Designing a nanobody against a bacterial SDR family oxidoreductase

The target is a bacterial NAD(P)-dependent oxidoreductase of the SDR family, possibly just one domain of it: MRFEGKLALVTGGRSGIGKAVADRLRDEGARVFTAQRGDDLDHESISADLADPDAPAQVVSRVIEAGGRLDVLVNNAGVCGRPASRR

The starting binder is this nanobody, numbered sequentially along the chain rather than by an antibody scheme: QVQLVESGGGLVRTGGSLRLSCAASGSVLSKNIVKWYRQAPGLQREWIATIIRRGKVTYASSVEGRFTGSRENEETVYLYLNNLEPEDTAVYYCEVWVKSDFKNYWGQGTQVTVSS

Backbone model:
């Protein structure tokens, strides 16, 4: 398995493209957590509001607490990385 | 309180088979992903199988083709161990992540010993 022994976090992994990524990682041997506001019964999950600027660090900390490591981060839910407006 | 109980371990000869059970009351197993791990003395705990809610099972490469996981009902999952080898000797654990508790739950383990 390509990801045996790895622990992955997929933000927004309960639906859409994020779910396809999370499913594939799990099928390739990874332990997968997803993080979003809603429930995810197809993956181990953490409830988080990823628009909150503190949420990514909190989710990573919780994943490490639960699984002892984090090897792969897929930021599918992505909070905007655009610079602030110049107005 | 979530409580998981593994059973079905024992002593078998190389090439033998065992069926392990993981039991929990209520819907804990049926609502959550169930994982199997094992730990030999002095080694780190090793992931061996993941059973998702829909029943698909992913296996570690060391056991693929020999071990089969399945869900029996709301309160029981199985791990079938076939063609056992001495290196399969370990304590076997089931584990569930329960989101509402923000907590992993582990059973106390069942010993599997494979003799030459």
């Amino acid at each position: 398995m390509r990801f045996e022994g790895k622990l992955a976090l997929v933000t927004g992994g309960r639906s859409g493209i994020g779910k396809a990524v999370a499913d594939r990682l799990r099928d390739e041997g990874a332990r997968v957590f997803t993080a979003q506001r809603g429930d995810d019964l197809d993956h181990e999950s953490i409830s988080a509001d990823l628009a909150d600027p503190d949420a990514p660090a909190q989710v990573v900390s919780r994943v490490i607490e639960a699984g002892g490591r984090l090897d792969v981060l897929v930021n599918n839910a992505g909070v905007c990385g655009r610079p602030a407006s110049r107005r | 309180q979530v409580q998981l109980v593994e059973s079905g371990g024992g002593l078998v000869r190389t090439g033998g088979s065992l069926r392990l059970s993981c039991a929990a009351s209520g819907s804990v197993l049926s609502k959550n992903i169930v994982k199997w791990y094992r730990q030999a003395p002095g080694l780190q705990r090793e992931w061996i199988a993941t059973i998702i809610r829909r029943g698909k099972v992913t296996y570690a490469s060391s056991v693929e083709g020999r071990f089969t996981g399945s869900r029996e009902n709301e309160e029981t999952v199985y791990l079938y161990l076939n063609n056992l080898e001495p290196e399969d000797t370990a304590v076997y654990y089931c584990e569930v992540w329960v989101k509402s508790d923000f907590k992993n739950y582990w059973g106390q383990g069942t010993q599997v010993t494979v003799s030459s």

Every structure here, and every gain, loss or neutral effect, is a computational estimate rather than a measurement.

In the first round, how does predicted affinity respond to Lys56→Tyr in the binder's CDR2? It falls sharply. Lys56 rests against the target's Asp27 and forms a salt bridge with it, whereas the tyrosine variant cannot be placed reliably on the target. Tyrosine can donate a hydrogen bond but carries no positive charge, so the lost ion pair is a likely cause. The starting design remains the parent sequence, on which the next change is made.

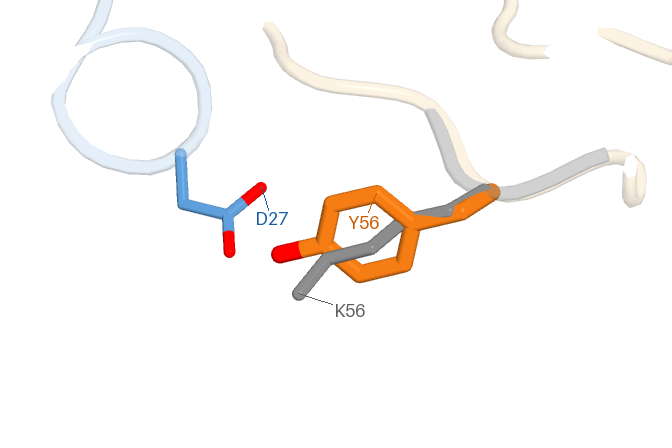
Lys56→Tyr laid onto the earlier design's pose near target Asp27, with the old side chain gray, the new one orange and target residues blue. Here and below, any dashes link polar atoms that lie close in one sampled model; the discussion ignores those that don't recur across predictions.

Say we engineer Ile52→Thr into CDR2. Is a gain, a loss or no real change in binding predicted? A gain. Both side chains lie against the target's Arg26, but threonine is smaller and more polar. Around it, binder Arg54 now meets target Leu41, binder Lys56 reaches Arg26, and binder Thr58 hydrogen-bonds to target Asp27, while binder Phe102 leaves target Ile46. The smaller residue may let the loop settle closer to this charged surface. Thr52 enters the parent sequence.

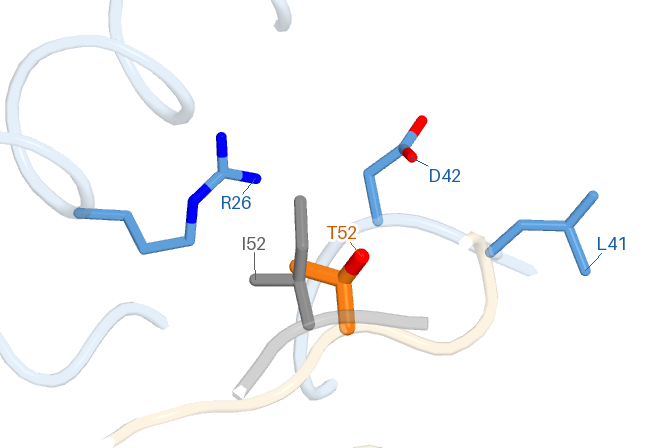
Ile52→Thr, with target Arg26, Leu41 and Asp42.

How does Arg53→Trp, also in CDR2, alter the modelled interaction between binder and target? It greatly diminishes it. Arg53 forms a salt bridge with the target's Asp39 and lies along target Leu41, with which it shares a backbone hydrogen bond. With tryptophan, no dependable binding arrangement emerges. An indole ring could in principle cover a leucine, but it cannot supply the charge that probably holds the loop to Asp39. Arg53 stays.

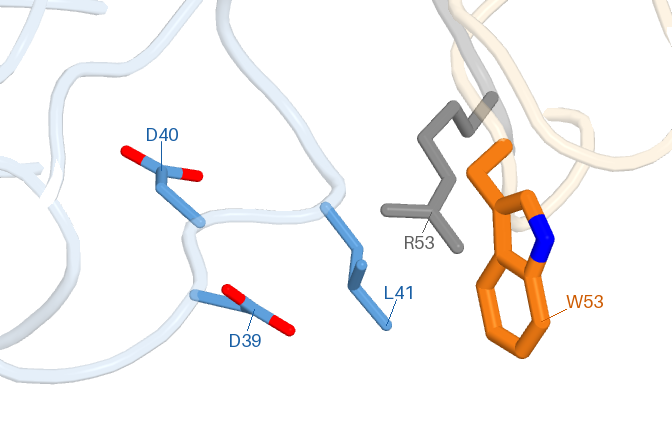
Arg53→Trp, with target Asp39, Asp40 and Leu41.

Consider Thr58→Ser in CDR2. Is it expected to raise, lower or preserve binding? It roughly preserves it. Thr58 touches the target's Asp27 and hydrogen-bonds to it; serine does both and adds a hydrogen bond to target Arg26. Elsewhere, binder Trp97 gains a hydrogen bond to the backbone of target Ser45 and binder Phe102 returns to target Ile46, but binder Lys56 slips off Arg26. Threonine's methyl group seems dispensable. With no clear advantage to serine, the parent sequence keeps Thr58.

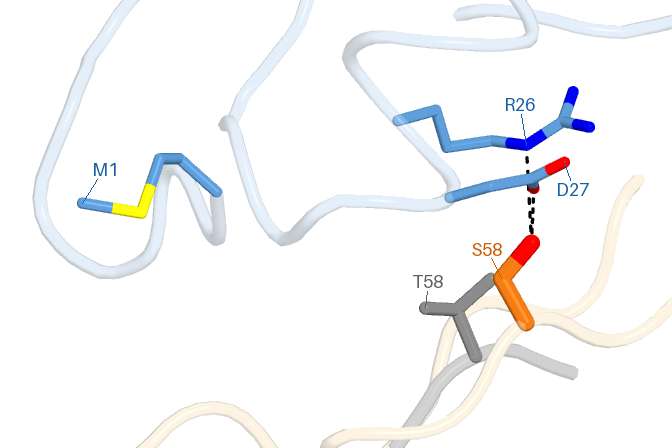
Thr58→Ser, with target Met1, Arg26 and Asp27.

What verdict would you give Asn104→Ser in CDR3? Neutral; predicted binding is about flat. Asn104 hydrogen-bonds to the target's Arg31 and to the backbone of target Ala66, and the shorter serine hardly reaches either. Since losing these bonds costs so little, they probably contribute little, as is common when water can replace a polar partner. Asn104 is retained.

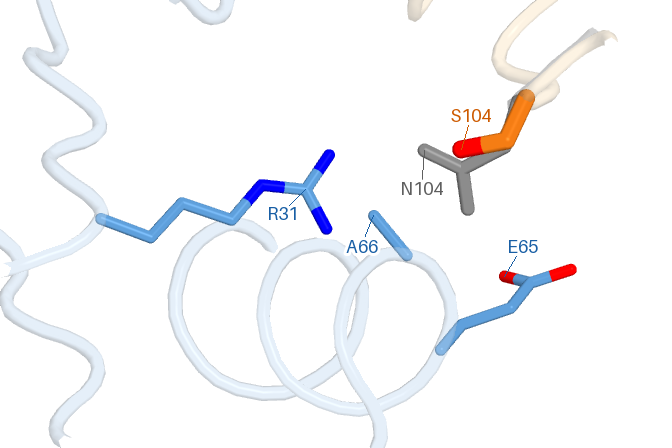
Asn104→Ser, with target Arg31, Glu65 and Ala66.

Describe the effect of Ile33→Leu, in CDR1, on predicted affinity. Affinity rises. Leucine sits against the target's His43 and Glu44, just as isoleucine does, and the only other difference is that binder Thr58 loses its hydrogen bond to target Asp27. The contacts do not explain the gain, though these isomers branch differently and may fit the surface differently. Leu33 is carried forward.

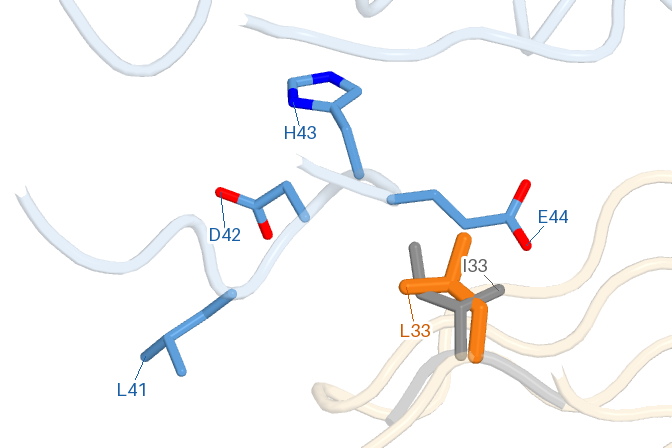
Ile33→Leu, with target Leu41, Asp42, His43 and Glu44.

Suppose we put Trp97→Phe into CDR3. Gain, loss or no real change in modelled binding? A large loss. Tryptophan spreads across the target's Phe33, Glu44, Ser45, Ile46 and Ala66, and the phenylalanine variant yields no trustworthy complex. Phenylalanine is still aromatic, but its single ring is probably too small to span this broad, partly hydrophobic patch. The parent sequence keeps Trp97.

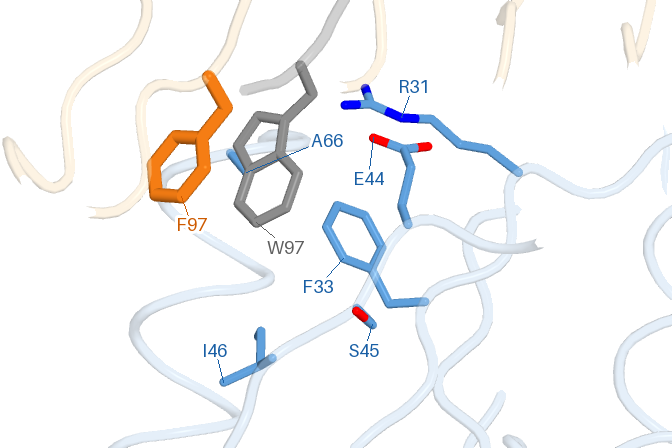
Trp97→Phe, with target Arg31, Phe33, Glu44, Ser45, Ile46 and Ala66.

State how Arg53→Pro alters the computed interaction. It is much weaker. The arginine's salt bridge to target Asp39 and its contact with target Leu41 give way to a model with no settled position for the binder. Proline restricts the backbone and lacks an amide hydrogen, which may add to the damage, but what it shares with tryptophan is the missing positive charge. The change is dropped.

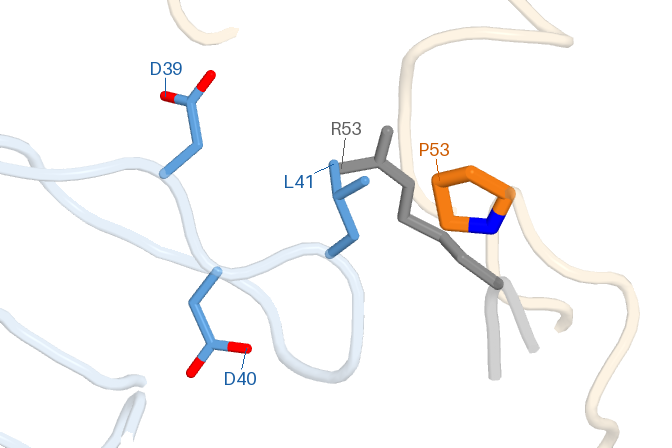
Arg53→Pro, with target Asp39, Asp40 and Leu41.

Now take Arg53→Asp. Does it raise, lower or preserve predicted binding? It lowers it steeply. Again the binder cannot be placed with confidence. Aspartate would set a short, negative side chain where arginine pairs with the target's Asp39 and covers target Leu41, so repulsion plausibly replaces attraction. Aromatic, cyclic and acidic replacements all fare badly, suggesting a need for a long, positive side chain. Arg53 remains.

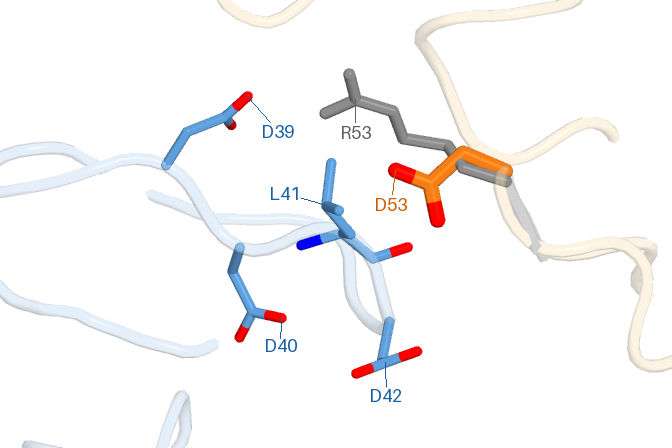
Arg53→Asp laid onto the earlier design's pose, with target Asp39, Asp40, Leu41 and Asp42.

What is your verdict on Arg54→Phe, next along CDR2? Strongly unfavourable; predicted binding goes down. Arg54 leans on the target's Leu41 and Asp42 and forms a salt bridge with the latter, while the variant has no convincing bound structure. Arginine offers both a hydrocarbon stem and a charged tip. Phenylalanine supplies only nonpolar surface, which appears insufficient on this acidic loop. The parent sequence is unchanged.

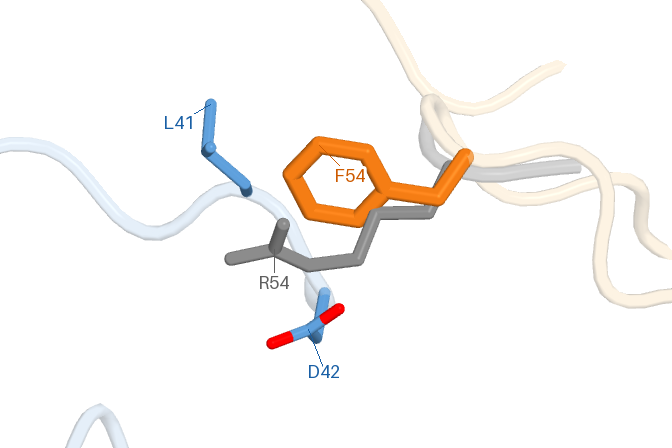
Arg54→Phe laid onto the earlier design's pose, with target Leu41 and Asp42.

What happens to predicted affinity with Lys99→Phe in CDR3? It drops a long way. Lys99 lies against the target's Ser45 and forms a salt bridge with target Asp39, the same residue that binder Arg53 engages. With phenylalanine, the placement of the binder becomes uncertain. A rigid, uncharged ring seems a poor substitute for a flexible amine among these polar groups. Lys99 is kept.

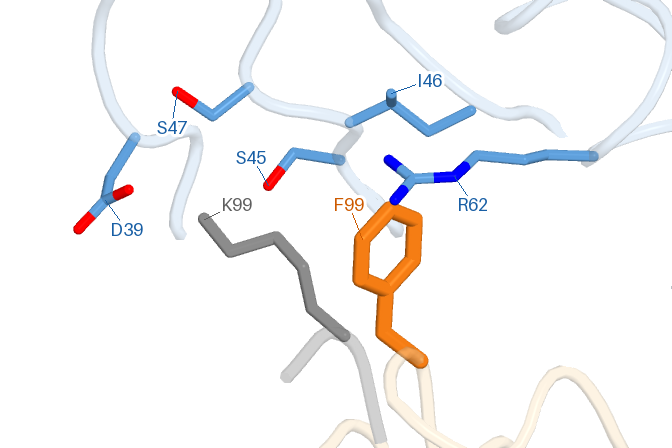
Lys99→Phe, with target Asp39, Ser45, Ile46, Ser47 and Arg62.

Say we introduce Thr58→Asp. Should we expect a gain, a loss or no real change in binding? A large predicted loss. Threonine touches the target's Asp27, whereas aspartate meets target Arg26 and forms a salt bridge there. Binder Lys35 gains contact with target Glu44, but binder Thr52 loses Arg26, and the binder's framework Trp47 comes away from target Glu4 and Gly29. Because neutral serine is tolerated, a negative charge close to Asp27 is the likely trouble. A new salt bridge need not repay the disturbance around it, and Thr58 stays.

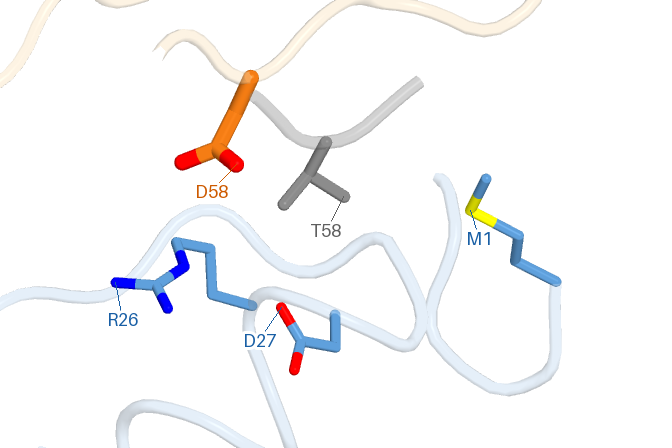
Thr58→Asp, with target Met1, Arg26 and Asp27.

How does Glu95→Trp in CDR3 alter the predicted interaction? It is greatly diminished. Glu95 sits near the like-charged Glu44 of the target; tryptophan removes that pairing and presses against target Arg31 and Glu44. The binder's CDR2 gains contacts with target Arg26, Leu41 and Asp42, but binder Leu33 loses Glu44, Trp47 loses target Glu4, and Lys56 loses Arg26. The bulky ring may force the interface to shift. It also rules out the salt bridge that Glu95 makes with Arg31 in the starting design. The change is not adopted.

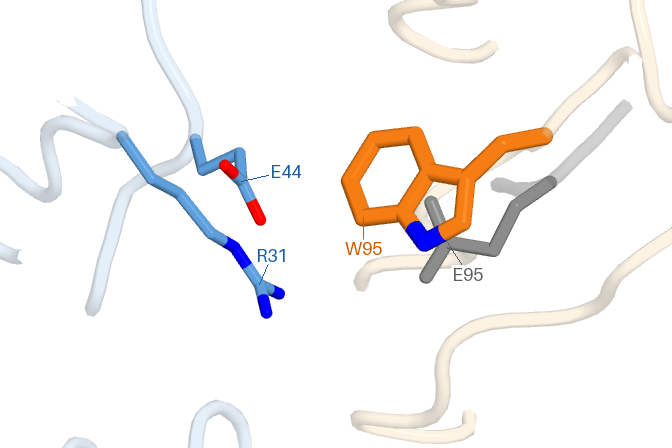
Glu95→Trp, with target Arg31 and Glu44.

Consider Asn32→His in CDR1. Does it raise, lower or preserve modelled binding? It raises it. Neither asparagine nor histidine makes lasting contact with the target, so the contacts offer no explanation. An indirect effect on the shape of the loop is possible, but that is conjecture. His32 joins the parent sequence.

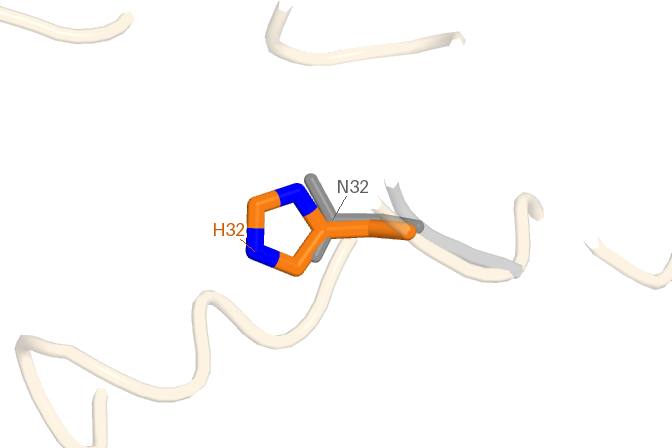
Asn32→His, with no target residue close enough to be drawn.

What verdict would you give Thr58→Ser now that the parent sequence carries Leu33 and His32? Neutral; predicted binding hardly moves. Threonine here simply rests on the target's Asp27, while serine hydrogen-bonds to Asp27 and target Arg26 and lies against the arginine. Binder Phe102 gains target Ala66, but binder Ser61 loses a backbone hydrogen bond to target Glu4, and binder Asn104 loses its bonds to target Arg31 and Ala66. Either small hydroxyl residue appears to serve, and Thr58 is retained.

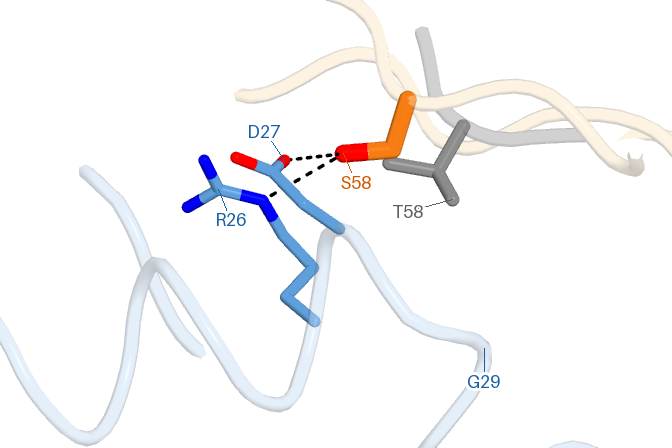
Thr58→Ser, with target Arg26, Asp27 and Gly29.

Describe how predicted affinity responds to Lys35→Thr in CDR1. It falls substantially. Lys35 forms a salt bridge with the target's Glu44, despite lying near the positive Arg31 of the target. Threonine only grazes Arg31 and makes no bridge. Binder Glu95 is no longer close to Glu44, and binder Trp97 and Lys99 both lose target Ser45. Lysine's reach and charge may help seat CDR3 by offsetting the acidic groups nearby. Lys35 stays.

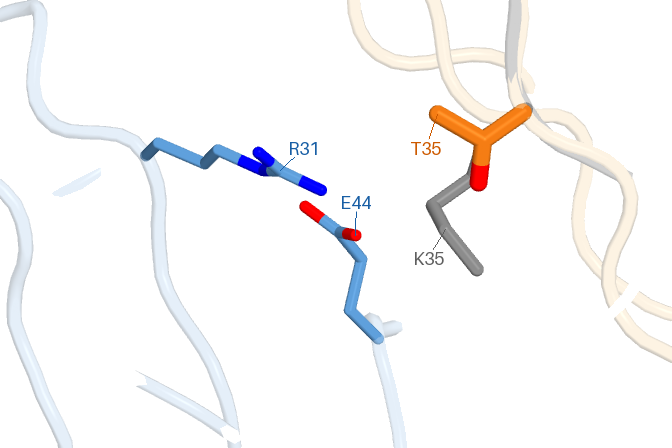
Lys35→Thr, with the old binder laid onto the new pose beside target Arg31 and Glu44.

Suppose we engineer Leu33→Val into the binder. Gain, loss or no real change in predicted binding? Gain. The smaller valine still contacts the target's His43 and Glu44. Binder Glu95 regains its salt bridge with target Arg31, and binder Lys35 comes to rest against Arg31 while giving up its bridge to Glu44, so that particular bridge is apparently not essential. Binder Asn104 also loses its hydrogen bond to Arg31. The rearrangement may account for the gain, but size alone cannot explain why both leucine and valine improve on isoleucine. Val33 is carried forward.

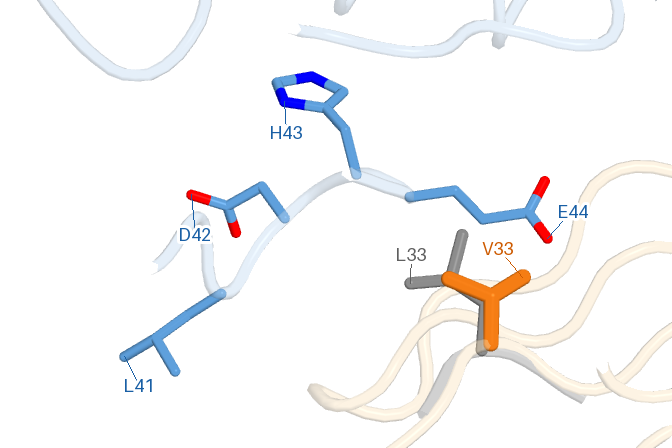
Leu33→Val, with target Leu41, Asp42, His43 and Glu44.

With His32 and Val33 in place, how does Trp97→Phe alter the modelled interaction? It is again greatly diminished. This time the variant can be placed, and phenylalanine keeps the target's Phe33 and Ala66 but loses tryptophan's contacts with target Glu44, Ser45 and Ile46. Binder Ser61 also loses its backbone hydrogen bond to target Glu4. New contacts from binder Trp47, Thr52 and Arg53, to target Met1, Asp42 and Leu41 respectively, do not compensate. This supports the inference that the patch needs the larger ring system, and Trp97 is kept.

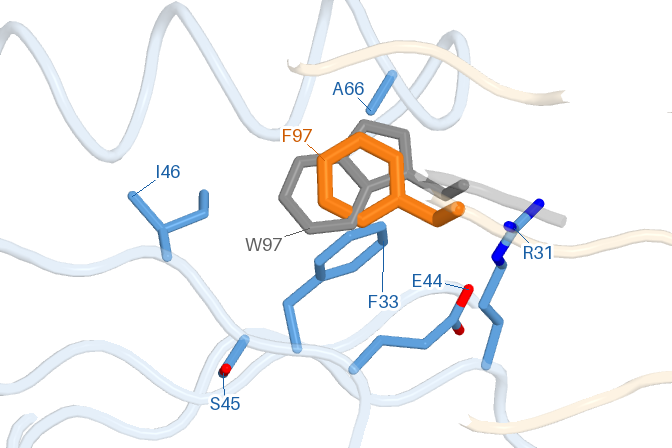
Trp97→Phe, with target Arg31, Phe33, Glu44, Ser45, Ile46 and Ala66.

The best design overall carries Asn32→His, Ile33→Val (by way of leucine) and Ile52→Thr. It is predicted to bind far better than the starting design, with a confidently modelled interface, and its sequence is: QVQLVESGGGLVRTGGSLRLSCAASGSVLSKHVVKWYRQAPGLQREWIATITRRGKVTYASSVEGRFTGSRENEETVYLYLNNLEPEDTAVYYCEVWVKSDFKNYWGQGTQVTVSS

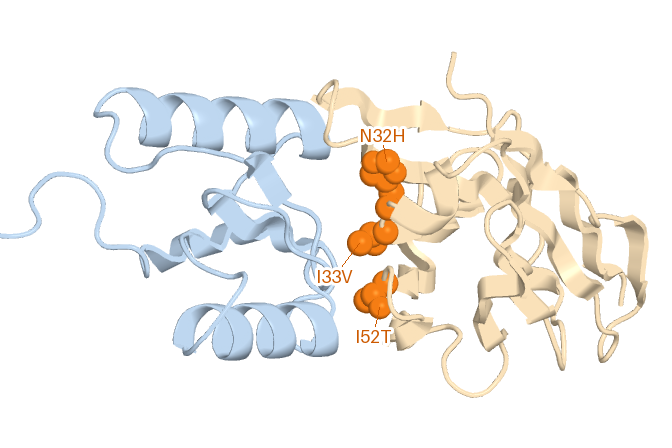
The whole final complex, with the target pale blue, the binder pale orange and the side chains that differ from the start shown as orange spheres.

For this target, the predictions favour a binder with long, positive side chains facing the acidic surface: Arg53 and Lys99 at target Asp39, Arg54 at target Asp42, and Lys56 at target Asp27. They also favour the binder's Trp97 spanning the patch from target Phe33 to Ile46 and Ala66, and its Lys35 and Glu95 beside target Arg31 and Glu44. Binder Trp47, Ser61 and Phe102 make contacts too, but their importance is untested.

The predicted gains come from modest changes around these anchors: valine at binder position 33, threonine at 52 and, for unclear reasons, histidine at 32. Position 58 accepts threonine or serine, and 104 accepts asparagine or serine. The predictions argue against trading the charged anchors for aromatic rings, putting proline at 53 or aspartate at 53 or 58, and shrinking Lys35 or Trp97.